# A nanobody against a Thermococcaceae DUF4258 domain

The surface this nanobody covers on the DUF4258 domain-containing protein from Thermococcaceae is built around β-strands bearing valine, isoleucine, leucine and tyrosine. The target's N-terminal segment and nearby loops and helices add polar and charged groups. Every effect on binding described here, like every structure, is computed rather than measured.

Target sequence: MLLTRHARERLIKRLAKRRSSERVYRALWDFLDRSKKLMINDEVVIFTDGRKSLVCVKLPCERLPLEEIRTRVRGISEPYECVFPDGKLGKTTVPSKFLEMIPDGIYCFYLNREKRSLYVGSESPLLAVTLRPAKRWERDS

Starting nanobody: QLQLVESGGGLVQAGGSMRLSCAASRNIEGDLMGWHRQAPGKQRELVAKIVEDYTSYADSVKGRFTISRDNTKNTVYLQMNSLKVEDTAVYYCAALDLIPYTTYWGQGTQVTVSS

Residues are numbered sequentially along each chain, not by an antibody scheme. Each variant is made from the best design so far, the incumbent.

## CDR2 and CDR3

The starting nanobody has no reliable placement on the target, so there are no earlier contacts to describe for the first mutations, E52→Q in CDR2 and I99→N in CDR3. Together they are expected to enhance affinity, and this variant becomes the incumbent. Binder Q52 rests against target T4 and hydrogen-bonds to it and to the V129 backbone, while binder N99 hydrogen-bonds to target K135. These polar contacts may help settle the loops, though neither mutation can be credited alone.

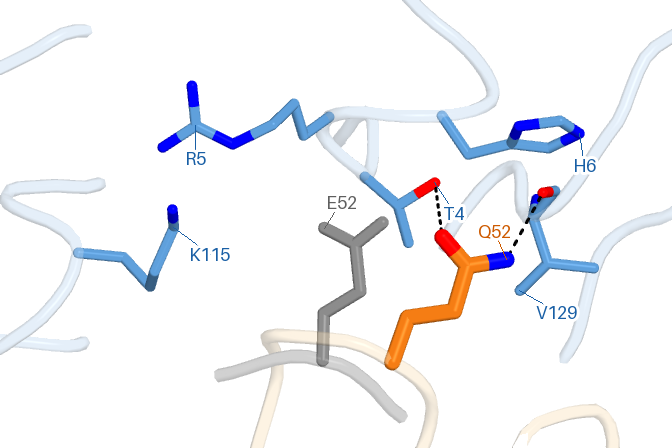
E52→Q, with the old side chain in gray, the new one in orange, and target T4, R5, H6, K115 and V129 in blue. These views use one predicted model apiece and draw its polar contacts as dashes; some don't hold up in repeat predictions, and the text doesn't count them.

The next variant combines D53→E and L98→F. Binder D53 forms a salt bridge with target K115, and L98 just grazes target V44, V57 and V129. Predicted binding is essentially unchanged, and the incumbent stays. F98 sits against target V44, V55 and V57, while E53 touches target T4 and K115 and hydrogen-bonds to the R5 backbone. The salt bridge disappears, as does a backbone hydrogen bond from binder T55 to target Y110, so gains and losses may cancel.

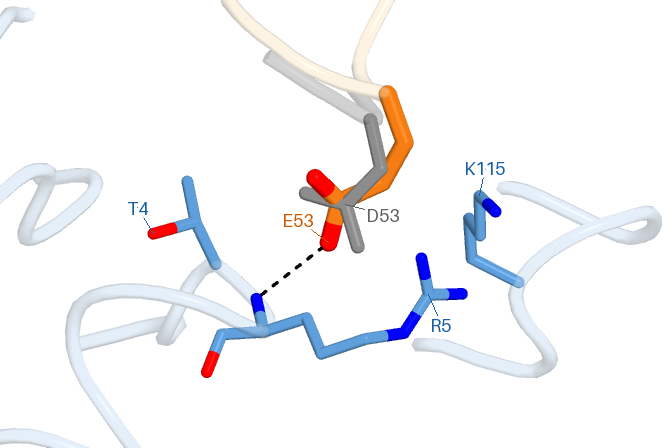
D53→E beside target T4, R5 and K115.

L98→F, at the same valine patch, is now paired with S56→K, which replaces a serine lying against target P60. Predicted binding is much weaker, and no dependable pose emerges. Since F98 is tolerated alongside E53, suspicion falls on the long, charged lysine, although it is not tested alone.

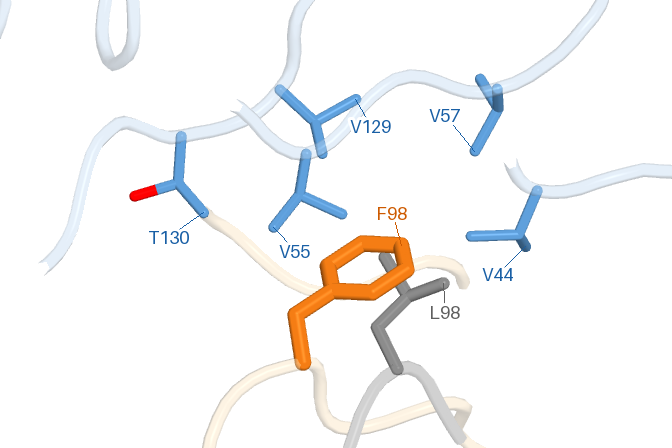
L98→F with target V44, V55, V57, V129 and T130.

## CDR3 and the target's strands

L98→V shortens the side chain that skims the valines, and the accompanying Y101→L replaces a tyrosine that touches target I40, V44, I46 and W137 and hydrogen-bonds to R132. This is a far poorer predicted binder, with no settled placement. Leucine has neither the ring nor the hydroxyl of tyrosine, and valine has less reach than leucine; either loss could be responsible.

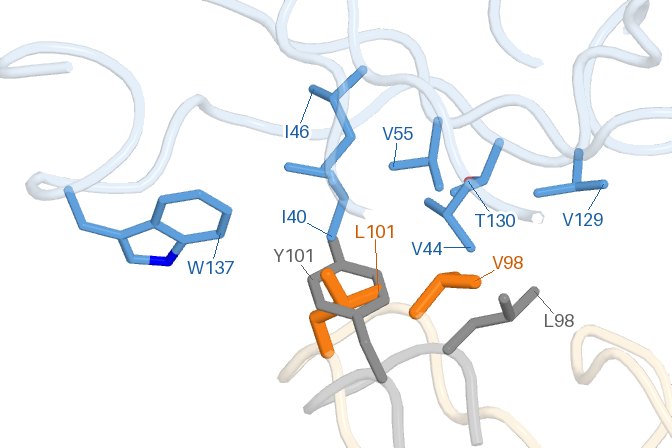
Y101→L and L98→V among target I40, V44, I46, V55, V129 and W137.

L98→R alone changes the residue loosely facing target V44, V57 and V129. It is predicted to be damaging, and the pose becomes uncertain. The likely difficulty is that valines offer nothing to compensate a partly buried charge.

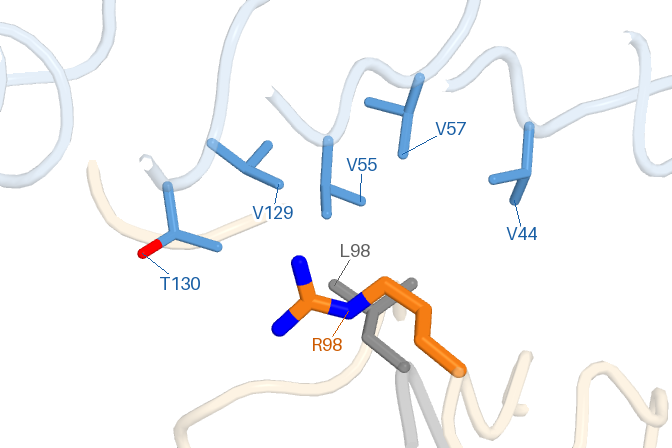
L98→R near target V44, V55, V57 and V129.

## CDR2 and neighbouring CDR1

T55→P alters a binder residue whose backbone hydrogen-bonds to target Y110. Predicted binding is reduced, and the nanobody cannot be placed with confidence. Proline lacks an amide hydrogen and restricts the main chain, so it may remove that bond or distort the segment presenting it.

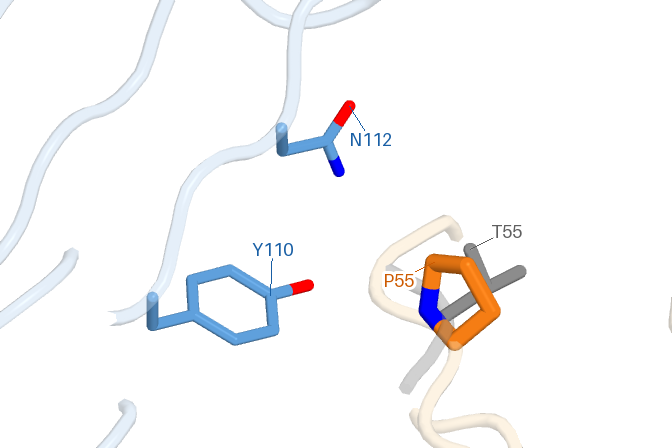
T55→P with target Y110 and N112.

L32→E and K49→V come together. Binder L32 leans on target V57, while K49 makes a salt bridge with target E43 and a hydrogen bond to the K58 backbone. The pair is expected to reduce affinity sharply, leaving no trustworthy pose. Each is a plausible mismatch: one brings a carboxylate to a nonpolar contact, and the other takes away an acid's partner.

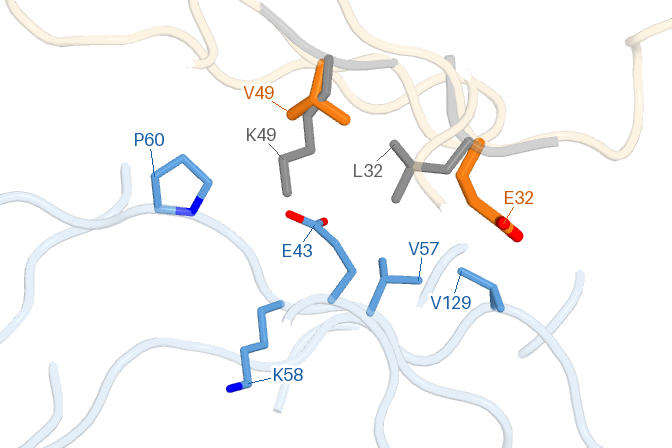
L32→E and K49→V, laid onto the earlier design's pose, with target E43, V57, K58, P60 and V129.

Another variant carries Y54→L and L96→F. Binder Y54 nestles among target L2, L3, T4, Y110, K115 and L127, hydrogen-bonding to the L3 backbone and S117; binder L96 only brushes target N41, E43 and V44. Predicted binding is far weaker, with no well-defined complex. Losing so embedded a tyrosine seems the likelier cause, but crowding by F96 cannot be excluded.

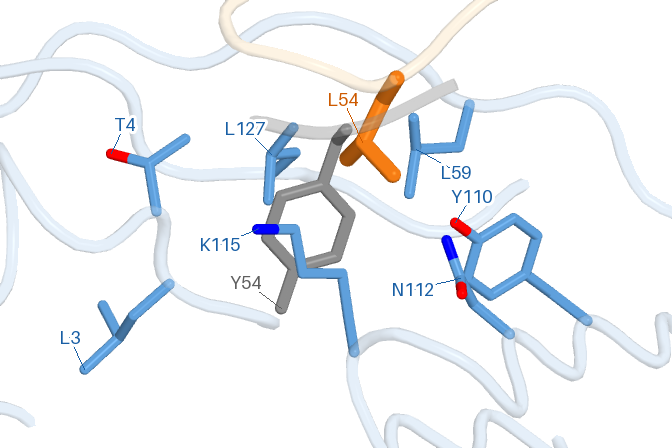
Y54→L amid target L3, T4, Y110, K115 and L127.

D53→N and S56→N put amides in place of the aspartate paired with target K115 and the serine beside target P60. The combination is predicted to be very damaging, and its placement is unreliable. Asparagine keeps roughly the shape of aspartate without the charge, which suggests the salt bridge matters, though the change at binder position 56 may contribute.

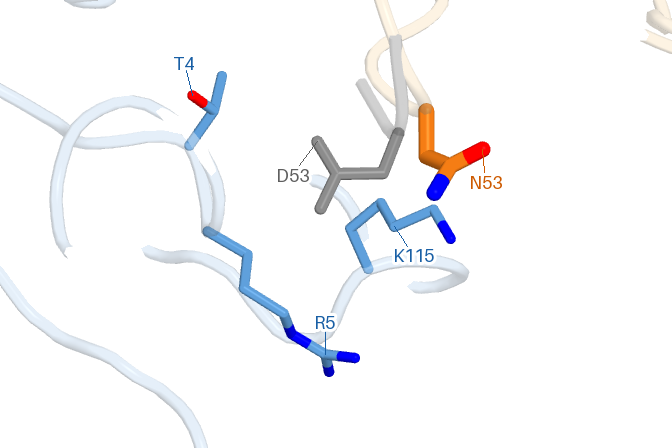
D53→N next to target T4, R5 and K115.

G30→L adds a side chain in CDR1 where glycine makes no lasting contact with the target. Predicted binding is stronger, and this becomes the incumbent, retaining Q52 and N99. L30 meets target H6, and binder L98 now sits firmly against target V44 and V55, although a salt bridge between framework K62 and target E62 is lost. The leucine probably helps by burying more surface, and perhaps by making the loop less flexible.

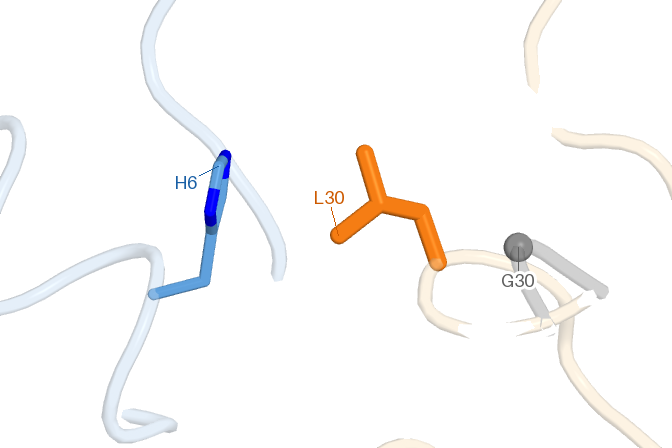
G30→L and target H6.

## CDR2 and the target's N-terminal segment

Y54→V changes only the tyrosine, which in this incumbent touches target L2, T4, Y110 and L127 and hydrogen-bonds to S117 and the L3 backbone. The variant is a poorer predicted binder. V54 reaches target T4, K115 and L127 but makes neither hydrogen bond. Binder Q52 gains contact with target H6, and D53 a hydrogen bond to the target R5 backbone, apparently too little to compensate. A small hydrophobic side chain seems unable to replace the ring and hydroxyl.

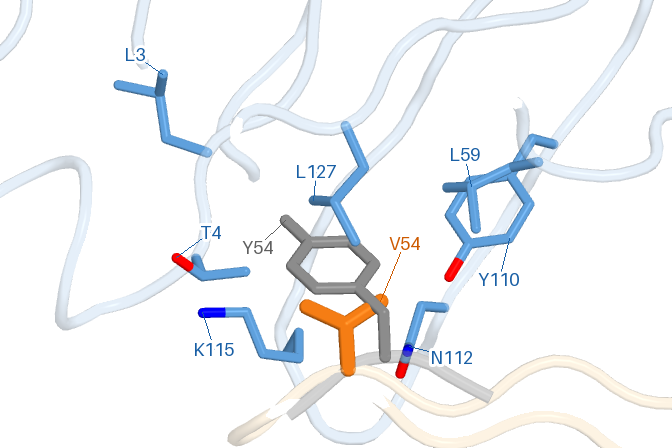
Y54→V with target L3, T4, Y110, K115 and L127.

D53→Q and L98→K replace the partner of target K115 and the leucine now seated against target V44, V55, V57 and V129. Predicted binding is greatly reduced, and no convincing pose remains. The effects cannot be separated, but both fit earlier patterns: binder position 53 loses its negative charge, and position 98 again offers a cation to the valines.

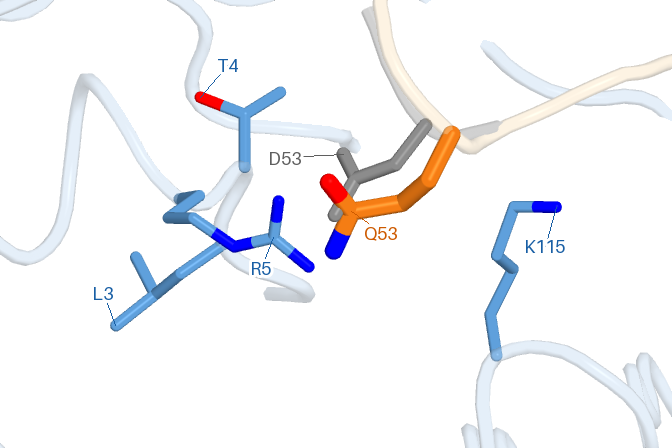
D53→Q beside target L3, T4, R5 and K115.

V51→F and Q52→Y introduce adjacent aromatic rings. Binder V51 contacts target V129, while Q52 lies against target T4 and hydrogen-bonds to it and to the backbones of H6 and V129. The mutations are expected to reduce affinity greatly, and the complex is no longer well defined. The rings may be too bulky here, and the glutamine's hydrogen bonds are probably sacrificed.

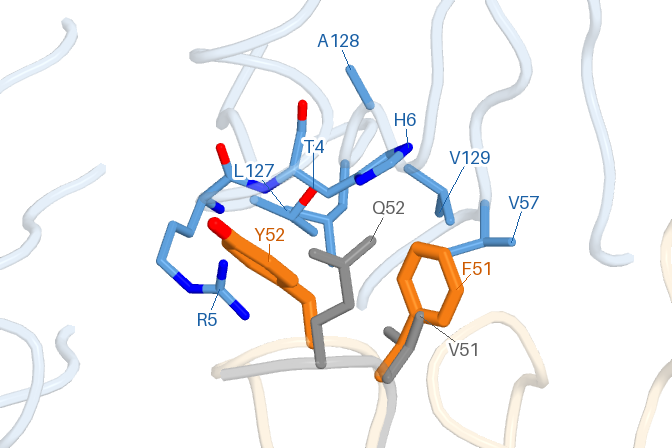
Q52→Y and V51→F, laid onto the earlier design's pose, with target T4, R5, H6, V57, L127 and V129.

Q52→Y is then made alone, replacing the same links to target T4, H6 and V129. Predicted binding is again much weaker. Y52 touches target T4, K115 and L127 without those hydrogen bonds, and its neighbours shift. Binder V51 trades target V129 for V57, L30 picks up target V129, L32 leaves target V57, and Y54 loses its bond to the target L3 backbone. The tyrosine alone thus appears sufficient to disturb the fit of CDR2.

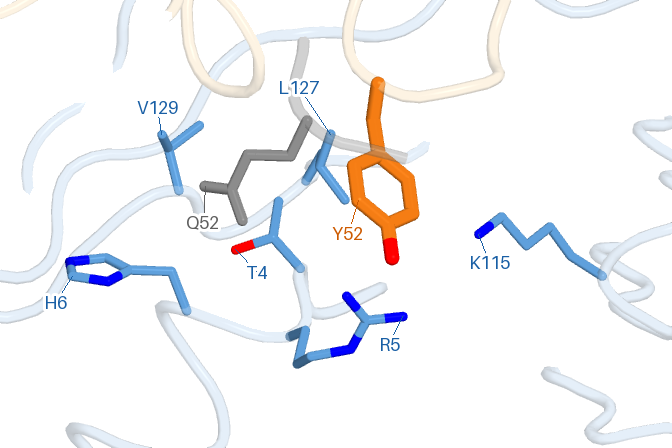
Q52→Y among target T4, R5, H6, K115, L127 and V129.

Q52→E swaps that glutamine, with its bonds to target T4, H6 and V129, for the similarly sized acid of the starting sequence. Predicted binding is improved, giving a new incumbent. E52 lies along target T4 and R5 and hydrogen-bonds to the backbones of R5 and H6. Binder D53 gains a salt bridge with target R5 and a backbone hydrogen bond to N112.

Target R5 and H6 begin a helix, where exposed backbone amides commonly welcome a carboxylate, which may explain the gain. In hindsight, I99→N may have driven the first variant's improvement, although L30 has since changed the context.

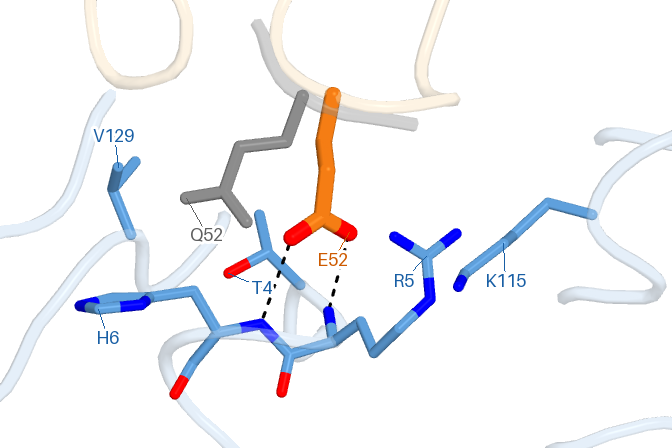
Q52→E with target T4, R5, H6, K115 and V129.

## The target's P60 loop and CDR3

S56→Y enlarges the binder residue touching target P60, and is combined with P100→D at a CDR3 position with no persistent target contact. The pair is predicted to be advantageous and is carried forward. Y56 lies against target P60, while D100 also finds no steady partner. Binder Y101 gains a backbone hydrogen bond to target N41, but the bonds from binder K49 to the target K58 backbone and from binder N99 to target K135 are lost. Aromatic rings often stack well on proline, and removing P100 may let CDR3 adjust, but the contacts do not settle which mutation helps.

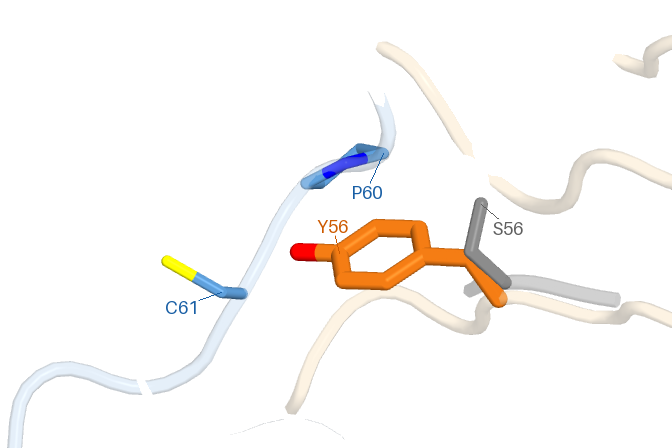
S56→Y beside target P60 and C61.

## The interface as a whole

This last variant is the best overall, differing from the start by G30→L, S56→Y, I99→N and P100→D. It is a far better predicted binder than the starting nanobody, though confidence in its modelled interface is only moderate.

Final nanobody: QLQLVESGGGLVQAGGSMRLSCAASRNIELDLMGWHRQAPGKQRELVAKIVEDYTYYADSVKGRFTISRDNTKNTVYLQMNSLKVEDTAVYYCAALDLNDYTTYWGQGTQVTVSS

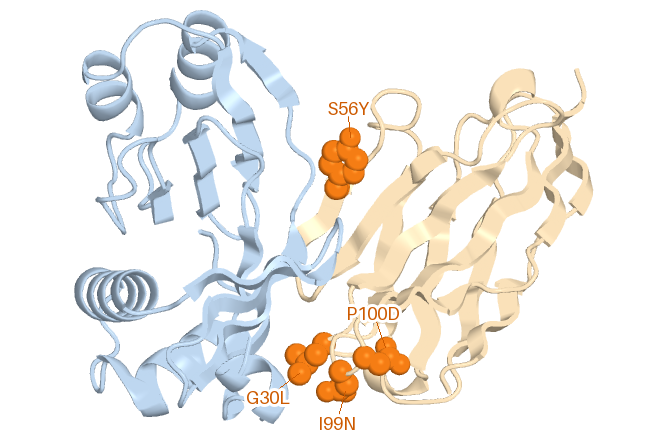
The final complex, with the target in pale blue, the binder in pale orange, and side chains that differ from the start as orange spheres.

The predictions favor a binder whose CDR2 presents acids to the target's N-terminal segment: E52 at the helix start, and D53 between target R5 and K115. Beside them, they favor a tyrosine at binder position 54, reaching target L3, Y110 and L127, and a backbone at 55 free to bond with target Y110. Binder K49 and K62 pair with target E43 and E62, and Y56 covers target P60. Framework D59 sits near the like-charged target E62, a possible liability left untested.

Across the strands, the predicted preference is for nonpolar side chains. Binder L32, V51, L96 and L98 cover the valines, L30 spans target H6 and V129, and Y101 lies over target I40, V44 and I46 while bonding to R132.

Single mutations argue against arginine at binder position 98, proline at 55, tyrosine at 52 and valine at 54. With less certainty, because the evidence comes from paired mutations, the predictions also favor keeping D53 and K49 charged, L32 nonpolar and Y101 aromatic, and avoiding lysine or asparagine at 56.